# Fitting a small helical binder to a DNA repair methyltransferase

How does a binder hold on to a surface made largely of alanines? This site on methylated-DNA--protein-cysteine methyltransferase offers a scattering of methyl groups, one aromatic ring, two small hydroxyl-bearing side chains, and a flexible lysine and arginine.

The target sequence: MKNNQKEIIYYGKIEHNNWSMYLAATDNGLCYVGSQDKGLDEIETWTAKKRADAKLIHDEEKINVYKKQLVSYLDGERKEFDLPVDLKGTAFQESVWEALQHIPYGKTVSYMDIAEKIEKPKAVRAVGAAIGANPVMILVPCHRVIAKDGKLIGFRGGIPMKERLLALEQG

The starting design, an 80-residue minibinder: SLKELIFDLEILESSLEYTKNEFKEFKEALKENGIDAEGIIKIIDLIIKFISDQIDFVENVIEFLAKLRRFLRSHGFHNQ

Predicted starting complex, target first:
């Protein structure tokens, strides 16, 4: 019998210097970073699919610690985060997301580099899908993965957001 | 081992998601270029639905194997 307590997902919103995105966190950490200019329905859809038993609650106070560091990063004043992330996916997805977290600020790698890092060099397409399924953009830096020909693909937040993040990290 | 088989199926699941997304992007490219023939779009939607059903099937197989693995481990078969 499951415990009587449902998982609670707290959400809030960043509105800062033409950045507009929702954030969501559990008691274990940041679990979702929303796409630029997308509404709350993006988090609601994700929650229904990936955290179906969770209750989604608006709580700006709970989100504030994540919001402060993200705003500092978006202003170019922070290069690293010391915030917990609450990632739940398949073991394959989580291995990809773990590899992403090792890409330094201001650096980029290829999709093949990630596939090789997780010792699955034949799974580059699957790696691309896992990168695109990353729920915690920015803190898990999927934007730092670029196709070998330089094309910007596979970013959940869209090409303009990826371009803006990459430009931010170049200074 | 069951652990390795489950991981390989998770790779398959992600590969199917990749293909599904490629068809979604193709559909949007057609619409952006003014190719909005109802018949073509409907066929692409059927393909996306088929791939979605394959993903669901793979997820069900993964769930079954995960339960089997837990059962075997609880009965002393720790290398599964």
């Amino acid at each position: 019998m499951k415990n009587n307590q449902k998982e609670i997902i707290y959400y809030g919103k960043i509105e800062h210097n033409n950045w507009s995105m929702y954030l969501a966190a559990t008691d274990n950490g940041l679990c979702y970073v929303g796409s630029q200019d997308k509404g709350l329905d993006e988090i609601e859809t994700w929650t229904a699919k990936k955290r179906a038993d969770a209750k989604l609650i608006h709580d700006e106070e709970k989100i504030n610690v994540y919001k402060k560091q993200l705003v500092s990063y978006l202003d170019g004043e922070r290069k690293e985060f010391d915030l917990p992330v609450d990632l739940k996916g398949t073991a394959f997805q989580e291995s990809v997301w773990e590899a992403l977290q090792h890409i330094p600020y201001g650096k980029t790698v290829s999709y093949m580099d990630i596939a090789e890092k997780i010792e699955k060099p034949k799974a580059v397409r699957a790696v691309g899908a896992a990168i695109g399924a990353n729920p915690v953009m920015i803190l898990v830096p999927c934007h730092r993965v670029i196709a070998k020909d330089g094309k910007l693909i596979g970013f959940r937040g869209g090409i303009p957001m990826k371009e803006r993040l990459l430009a931010l990290e170049q200074g | 081992s069951l652990k390795e088989l489950i991981f390989d199926l998770e790779i398959l699941e992600s590969s199917l998601e990749y293909t599904k997304n490629e068809f979604k992007e193709f559909k949007e490219a057609l619409k952006e270029n003014g190719i909005d023939a109802e018949g073509i779009i409907k066929i692409i939607d059927l393909i996306i639905k088929f791939i979605s059903d394959q993903i669901d099937f793979v997820e069900n197989v993964i769930e079954f194997l995960a339960k089997l693995r837990r059962f075997l481990r609880s009965h002393g078969f720790h290398n599964q």

At the outset, the binder meets the target through its first helix. Binder Phe7 rests against target Ala91, Phe92 and Lys120, and binder Ile11 shares the last two. Binder Glu10 touches target Thr90 and Ala91 and hydrogen bonds to the backbone of Ala91 and Phe92. Farther along, binder Ser14 lies against target Phe92 and Ala126, and binder Tyr18 against target Arg125.

Every structure and outcome here comes from a computer prediction, with nothing measured at the bench. Each candidate changes the binder and is compared with the parent sequence, meaning the best design up to that point.

1. Asp8Glu makes the design more likely to bind, by the model. Aspartate at this first-helix position only grazes target Lys120, whereas glutamate forms a salt bridge with it. The charge is the same, so the gain probably comes from the reach of one extra methylene group. Glu8 is carried forward.

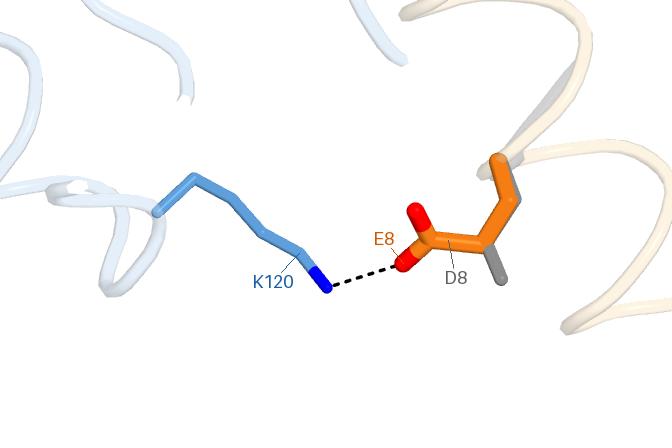
Asp8Glu beside target Lys120, with the old side chain in gray, the new one in orange and the target in blue. In every panel, a dashed line is a polar contact in that particular model; only those that persist from model to model count as bonds in the text.

2. Thr19Asp/Ile35Lys is favored by the calculation. In the first helix, Thr19 has no lasting partner, but Asp19 makes a salt bridge with target Arg125. Binder position 35, in a loop, stays off the target either way. The new charge pair is the likelier cause, although the two changes are not tested apart. Both join the parent sequence.

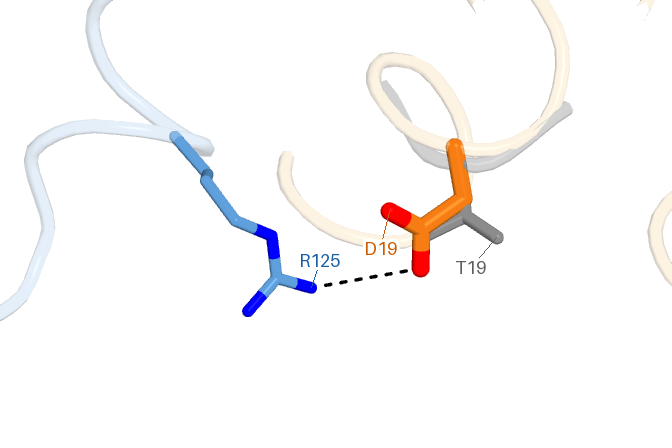
Thr19Asp beside target Arg125.

3. Glu10Phe/Asp19Trp is strongly disfavored. In the parent sequence, Glu10 hydrogen bonds to the backbone of target Ala91 and Phe92, and Asp19 pairs with target Arg125. With aromatic rings replacing both carboxylates, the model cannot place the binder with confidence. Losing those polar anchors is a plausible reason, but the blame cannot be divided between them.

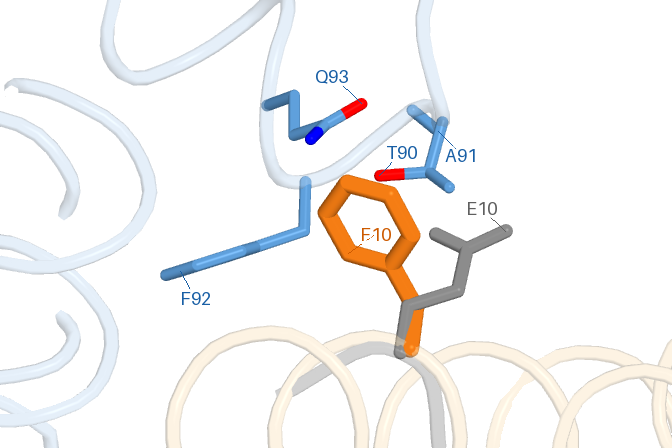
Glu10Phe laid onto the parent sequence's pose, with target Thr90, Ala91, Phe92 and Gln93.

4. Ser14Ala leaves the prediction about where it was. Alanine sits against target Phe92 and Ala126 just as serine does, suggesting that the hydroxyl adds little in this parent sequence. Ser14 stays.

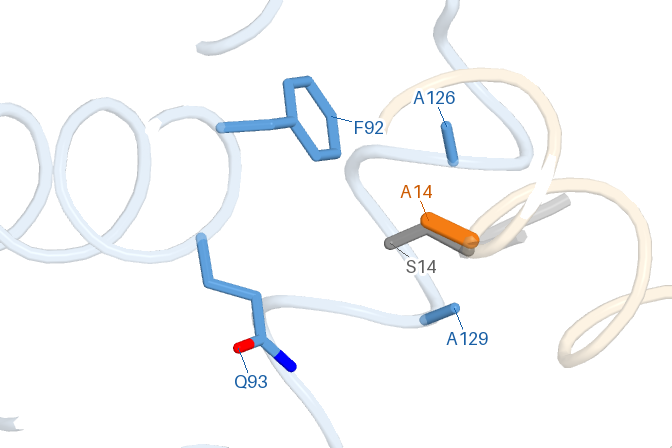
Ser14Ala among target Phe92, Gln93, Ala126 and Ala129.

5. With Ser14Asp, the design is about as likely to bind as before, by the model. Aspartate keeps the contacts with target Phe92 and Ala126 and also reaches Ala129. The extra contact brings no clear benefit, and the change is not kept.

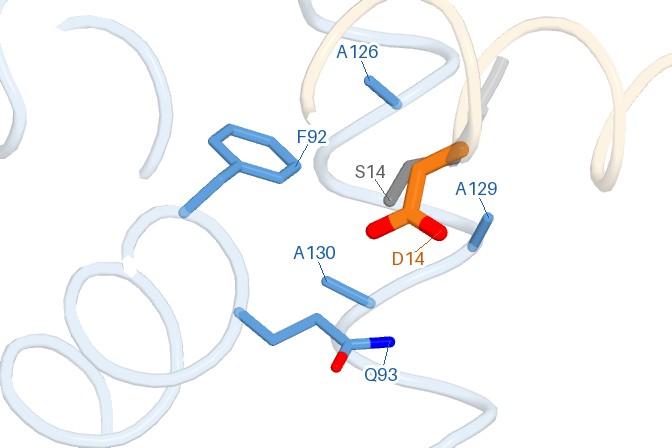
Ser14Asp with target Phe92, Gln93, Ala126, Ala129 and Ala130.

6. Ser14Leu makes binding far less likely, by the model. Serine fits against target Phe92 and Ala126, but with leucine no reliable arrangement of the two proteins emerges. Since alanine and aspartate are tolerated, leucine's bulkier, greasy branch probably needs more room than this spot offers.

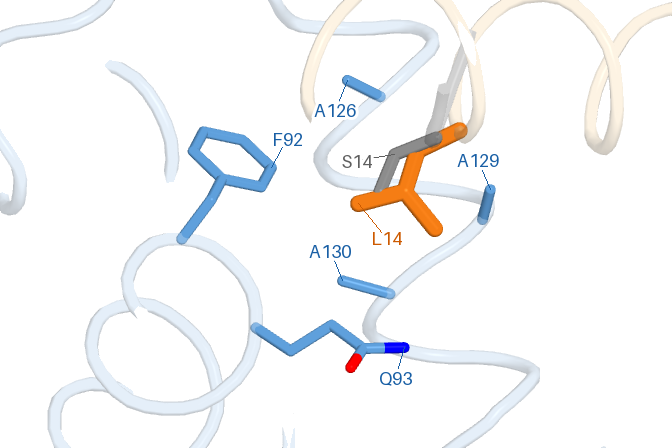
Ser14Leu with target Phe92, Gln93, Ala126, Ala129 and Ala130.

7. Ser15Ala is favored by the calculation. Serine only brushes target Arg125 and Ala126, while alanine settles against Ala126, a good match of two small nonpolar groups. Next door, binder Ser14 gains a hydrogen bond to the backbone of target Ala126, which suggests that the helix now seats more snugly. Ala15 enters the parent sequence.

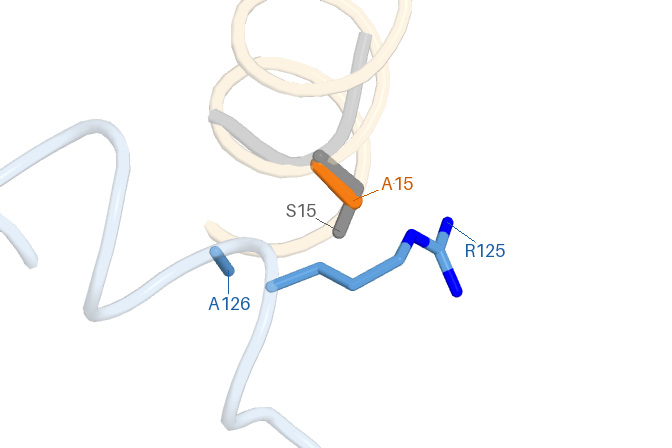
Ser15Ala next to target Arg125 and Ala126.

8. Gln80Val makes no real difference to the calculation. This is the binder's last residue, in a loop, and neither the polar side chain nor the nonpolar one engages the target. Gln80 is retained.

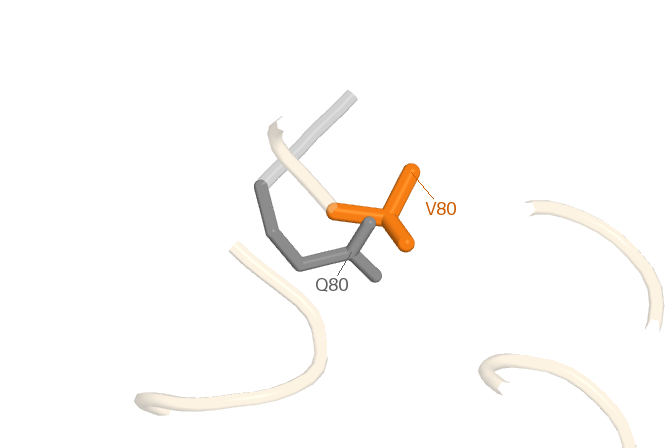
Gln80Val, with no target residue close enough to draw.

9. Ser14Ala, now made alongside Ala15, is less likely to bind, by the model. Alanine still touches target Phe92 and Ala126, but the hydrogen bond to the Ala126 backbone goes with the hydroxyl. That bond is absent from the earlier parent sequence, which probably explains why the same change is harmless there and costly here.

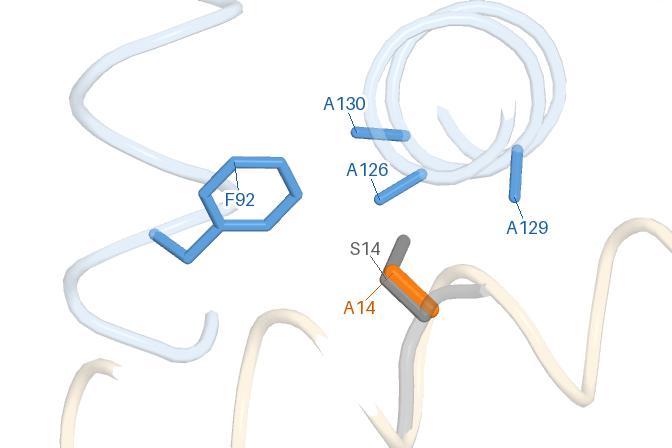
Ser14Ala among target Phe92, Ala126, Ala129 and Ala130.

10. Glu17Arg/Glu38Lys is neither favored nor disfavored. Binder position 17 skims target Ala129 with either side chain, and position 38, in the second helix, has no steady partner on the target. Both charges flip with no salt bridge to the target made or broken, and the parent sequence stands.

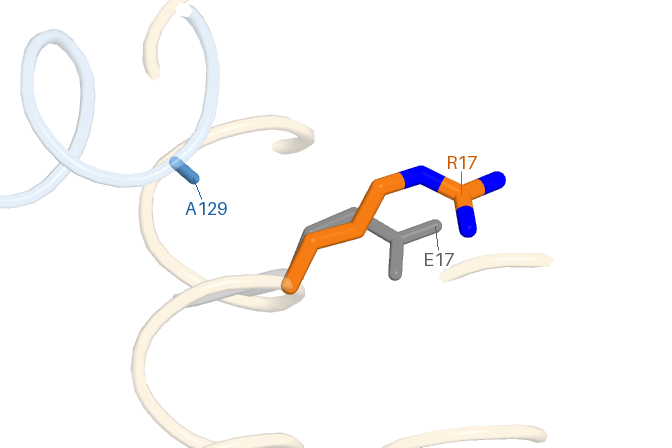
Glu17Arg near target Ala129.

11. Glu59Arg comes out level with the parent sequence in the calculation and is not adopted. Neither residue at this second-helix position holds a contact with the target. The hydrogen bond from binder Ser14 to target Ala126 does disappear, for no reason the contacts reveal, so losing it does not always carry a penalty.

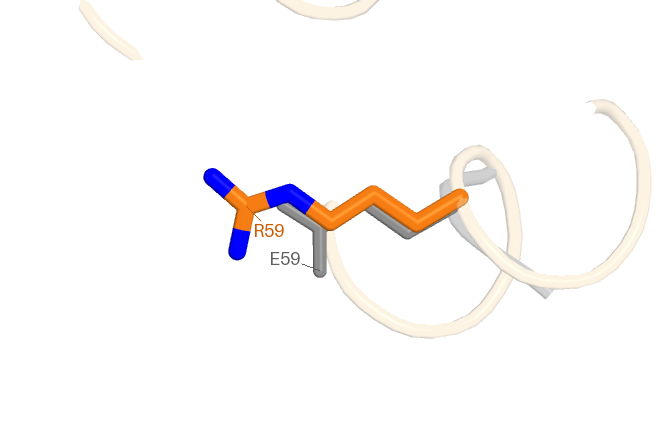
Glu59Arg, with no target residue near enough to show.

12. Asp36Asn/Ala66Gln leaves the modelled chance of binding essentially unchanged. Binder position 36 lies in a loop and position 66 in the second helix, and both remain out of the interface. Neither change is kept.

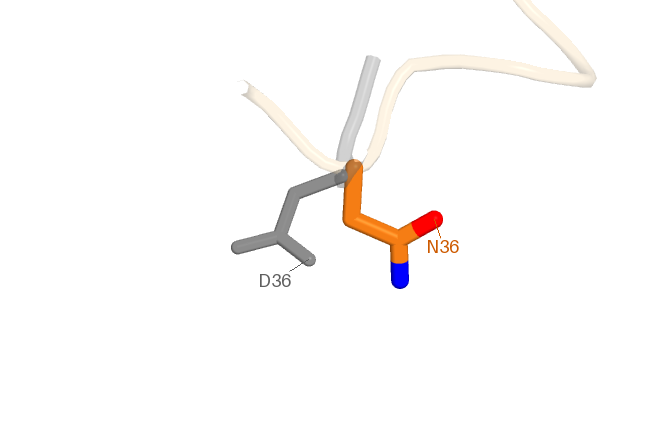
Asp36Asn, with no target residue within drawing range.

13. Glu13Asp/Ala15Val is much less likely to bind, by the model. The shorter Asp13 gives up a light touch on target Thr90. Val15 still meets target Ala126, but binder Ser14 loses its hydrogen bond to that residue. Valine's branched side chain may prop the helix away from the target, though this pair cannot show which change is responsible.

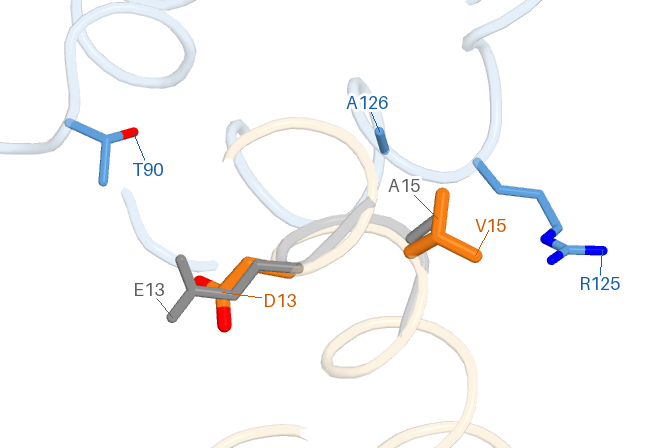
Ala15Val and Glu13Asp with target Thr90, Arg125 and Ala126.

14. Phe7Ile is heavily disfavored by the calculation. The phenylalanine spans target Ala91, Phe92 and Lys120, whereas isoleucine keeps no steady hold on any of them. Binder Ser14 also loses its hydrogen bond. Being hydrophobic is apparently not enough here: the ring's reach and broad, flat face seem to matter.

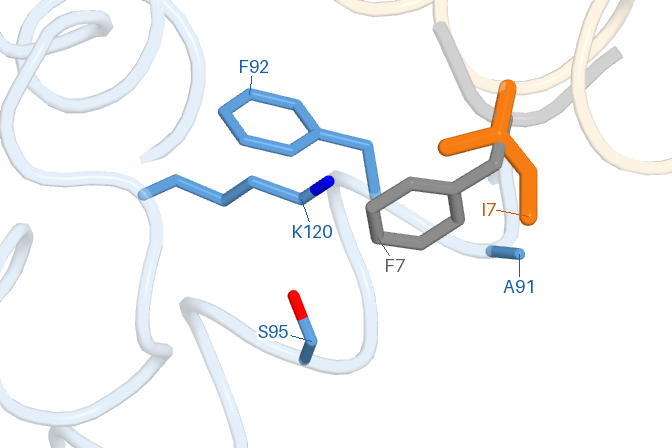
Phe7Ile with target Ala91, Phe92, Ser95 and Lys120.

15. Asp19Arg lowers the modelled likelihood of binding. The salt bridge with target Arg125 is gone, the new arginine finds no other partner, and the hydrogen bond from binder Ser14 drops out too. Like charges probably keep the two arginines apart, which supports the idea that an acid is useful at position 19.

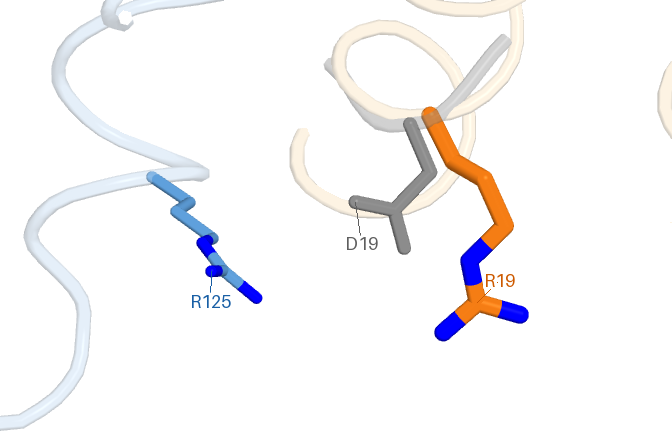
Asp19Arg beside target Arg125.

16. Glu10Asp/Glu13Ala is disfavored by a wide margin. Asp10 touches target Thr90 and Phe92 but makes neither of glutamate's hydrogen bonds to the target backbone. Ala13 loses the glancing contact with Thr90, and binder Ser14 loses its bond to target Ala126. Backbone NH groups at the start of a helix, where target Ala91 and Phe92 sit, are natural partners for a carboxylate, and aspartate may be too short to reach them. The change at position 13 could also contribute.

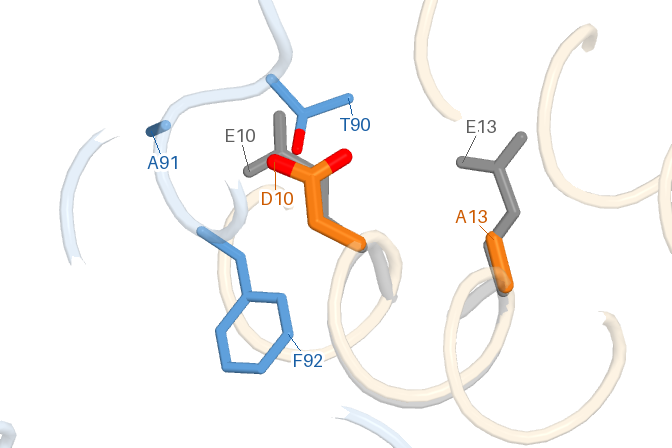
Glu10Asp and Glu13Ala with target Thr90, Ala91 and Phe92.

17. Ser14Phe leaves the design far less likely to bind, by the model. A large ring replaces a small side chain that nestles against target Phe92 and hydrogen bonds to Ala126, and the binder's position becomes uncertain. As with leucine, crowding is the likely cause.

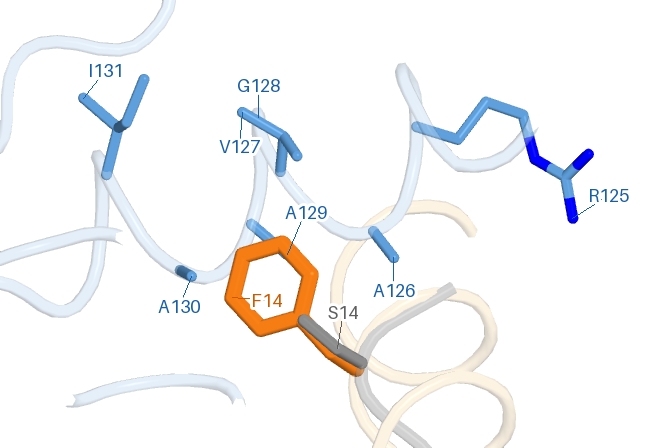
Ser14Phe laid onto the parent sequence's pose, with target residues Arg125 through Ile131.

18. Ser14Asp, this time with Ala15 in place, is disfavored by the calculation. Aspartate again touches target Phe92, Ala126 and Ala129, but lacks serine's hydrogen bond to the Ala126 backbone. A charged carboxylate cannot donate a hydrogen bond as a hydroxyl can, which may be why a previously neutral change now has a cost.

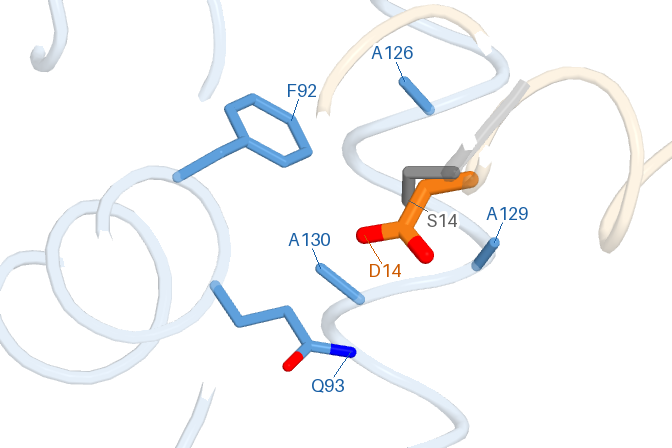
Ser14Asp among target Phe92, Gln93, Ala126, Ala129 and Ala130.

The best design overall is candidate 7, which carries Asp8Glu/Ser15Ala/Thr19Asp/Ile35Lys. By the model, it is far more likely to bind than the starting design, and its interface is predicted with confidence.

Its sequence: SLKELIFELEILESALEYDKNEFKEFKEALKENGKDAEGIIKIIDLIIKFISDQIDFVENVIEFLAKLRRFLRSHGFHNQ

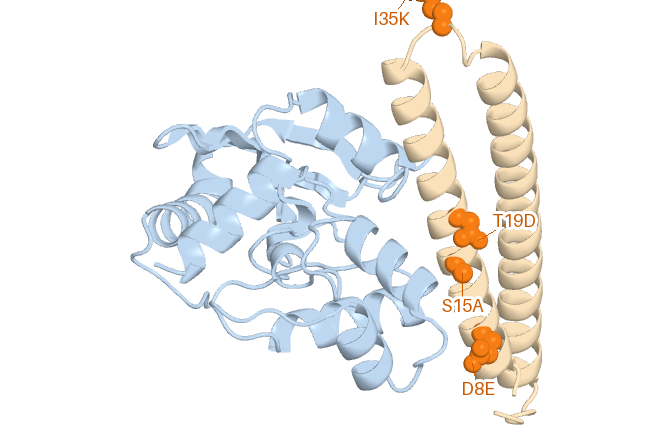
The final complex, with the target in pale blue, the binder in pale orange and the side chains that differ from the start as orange spheres.

For this target, the predictions favor one helix with a nonpolar contact patch and well-placed acids. Binder position 7 does best with an aromatic ring over target Ala91, Phe92 and Lys120. Binder Ile11 and Tyr18 add contacts, though neither is varied here. Glutamate at position 8 reaches target Lys120, aspartate at 19 pairs with target Arg125, and glutamate at 10 bonds to the backbone of target Ala91 and Phe92. The case for Glu10 rests on its contacts and on paired changes.

Where the helix crosses target Ala126, the calculation prefers small residues: alanine at binder position 15 and, with that in place, serine at 14. The changes confined to the binder's loops, second helix and position 17 offer no predicted gain. The predictions argue against bulk at 14, a positive charge at 19 and trading the ring at 7 for isoleucine. With less certainty, they also warn against a branched residue at 15 and against shortening or removing the glutamates at 10 and 13.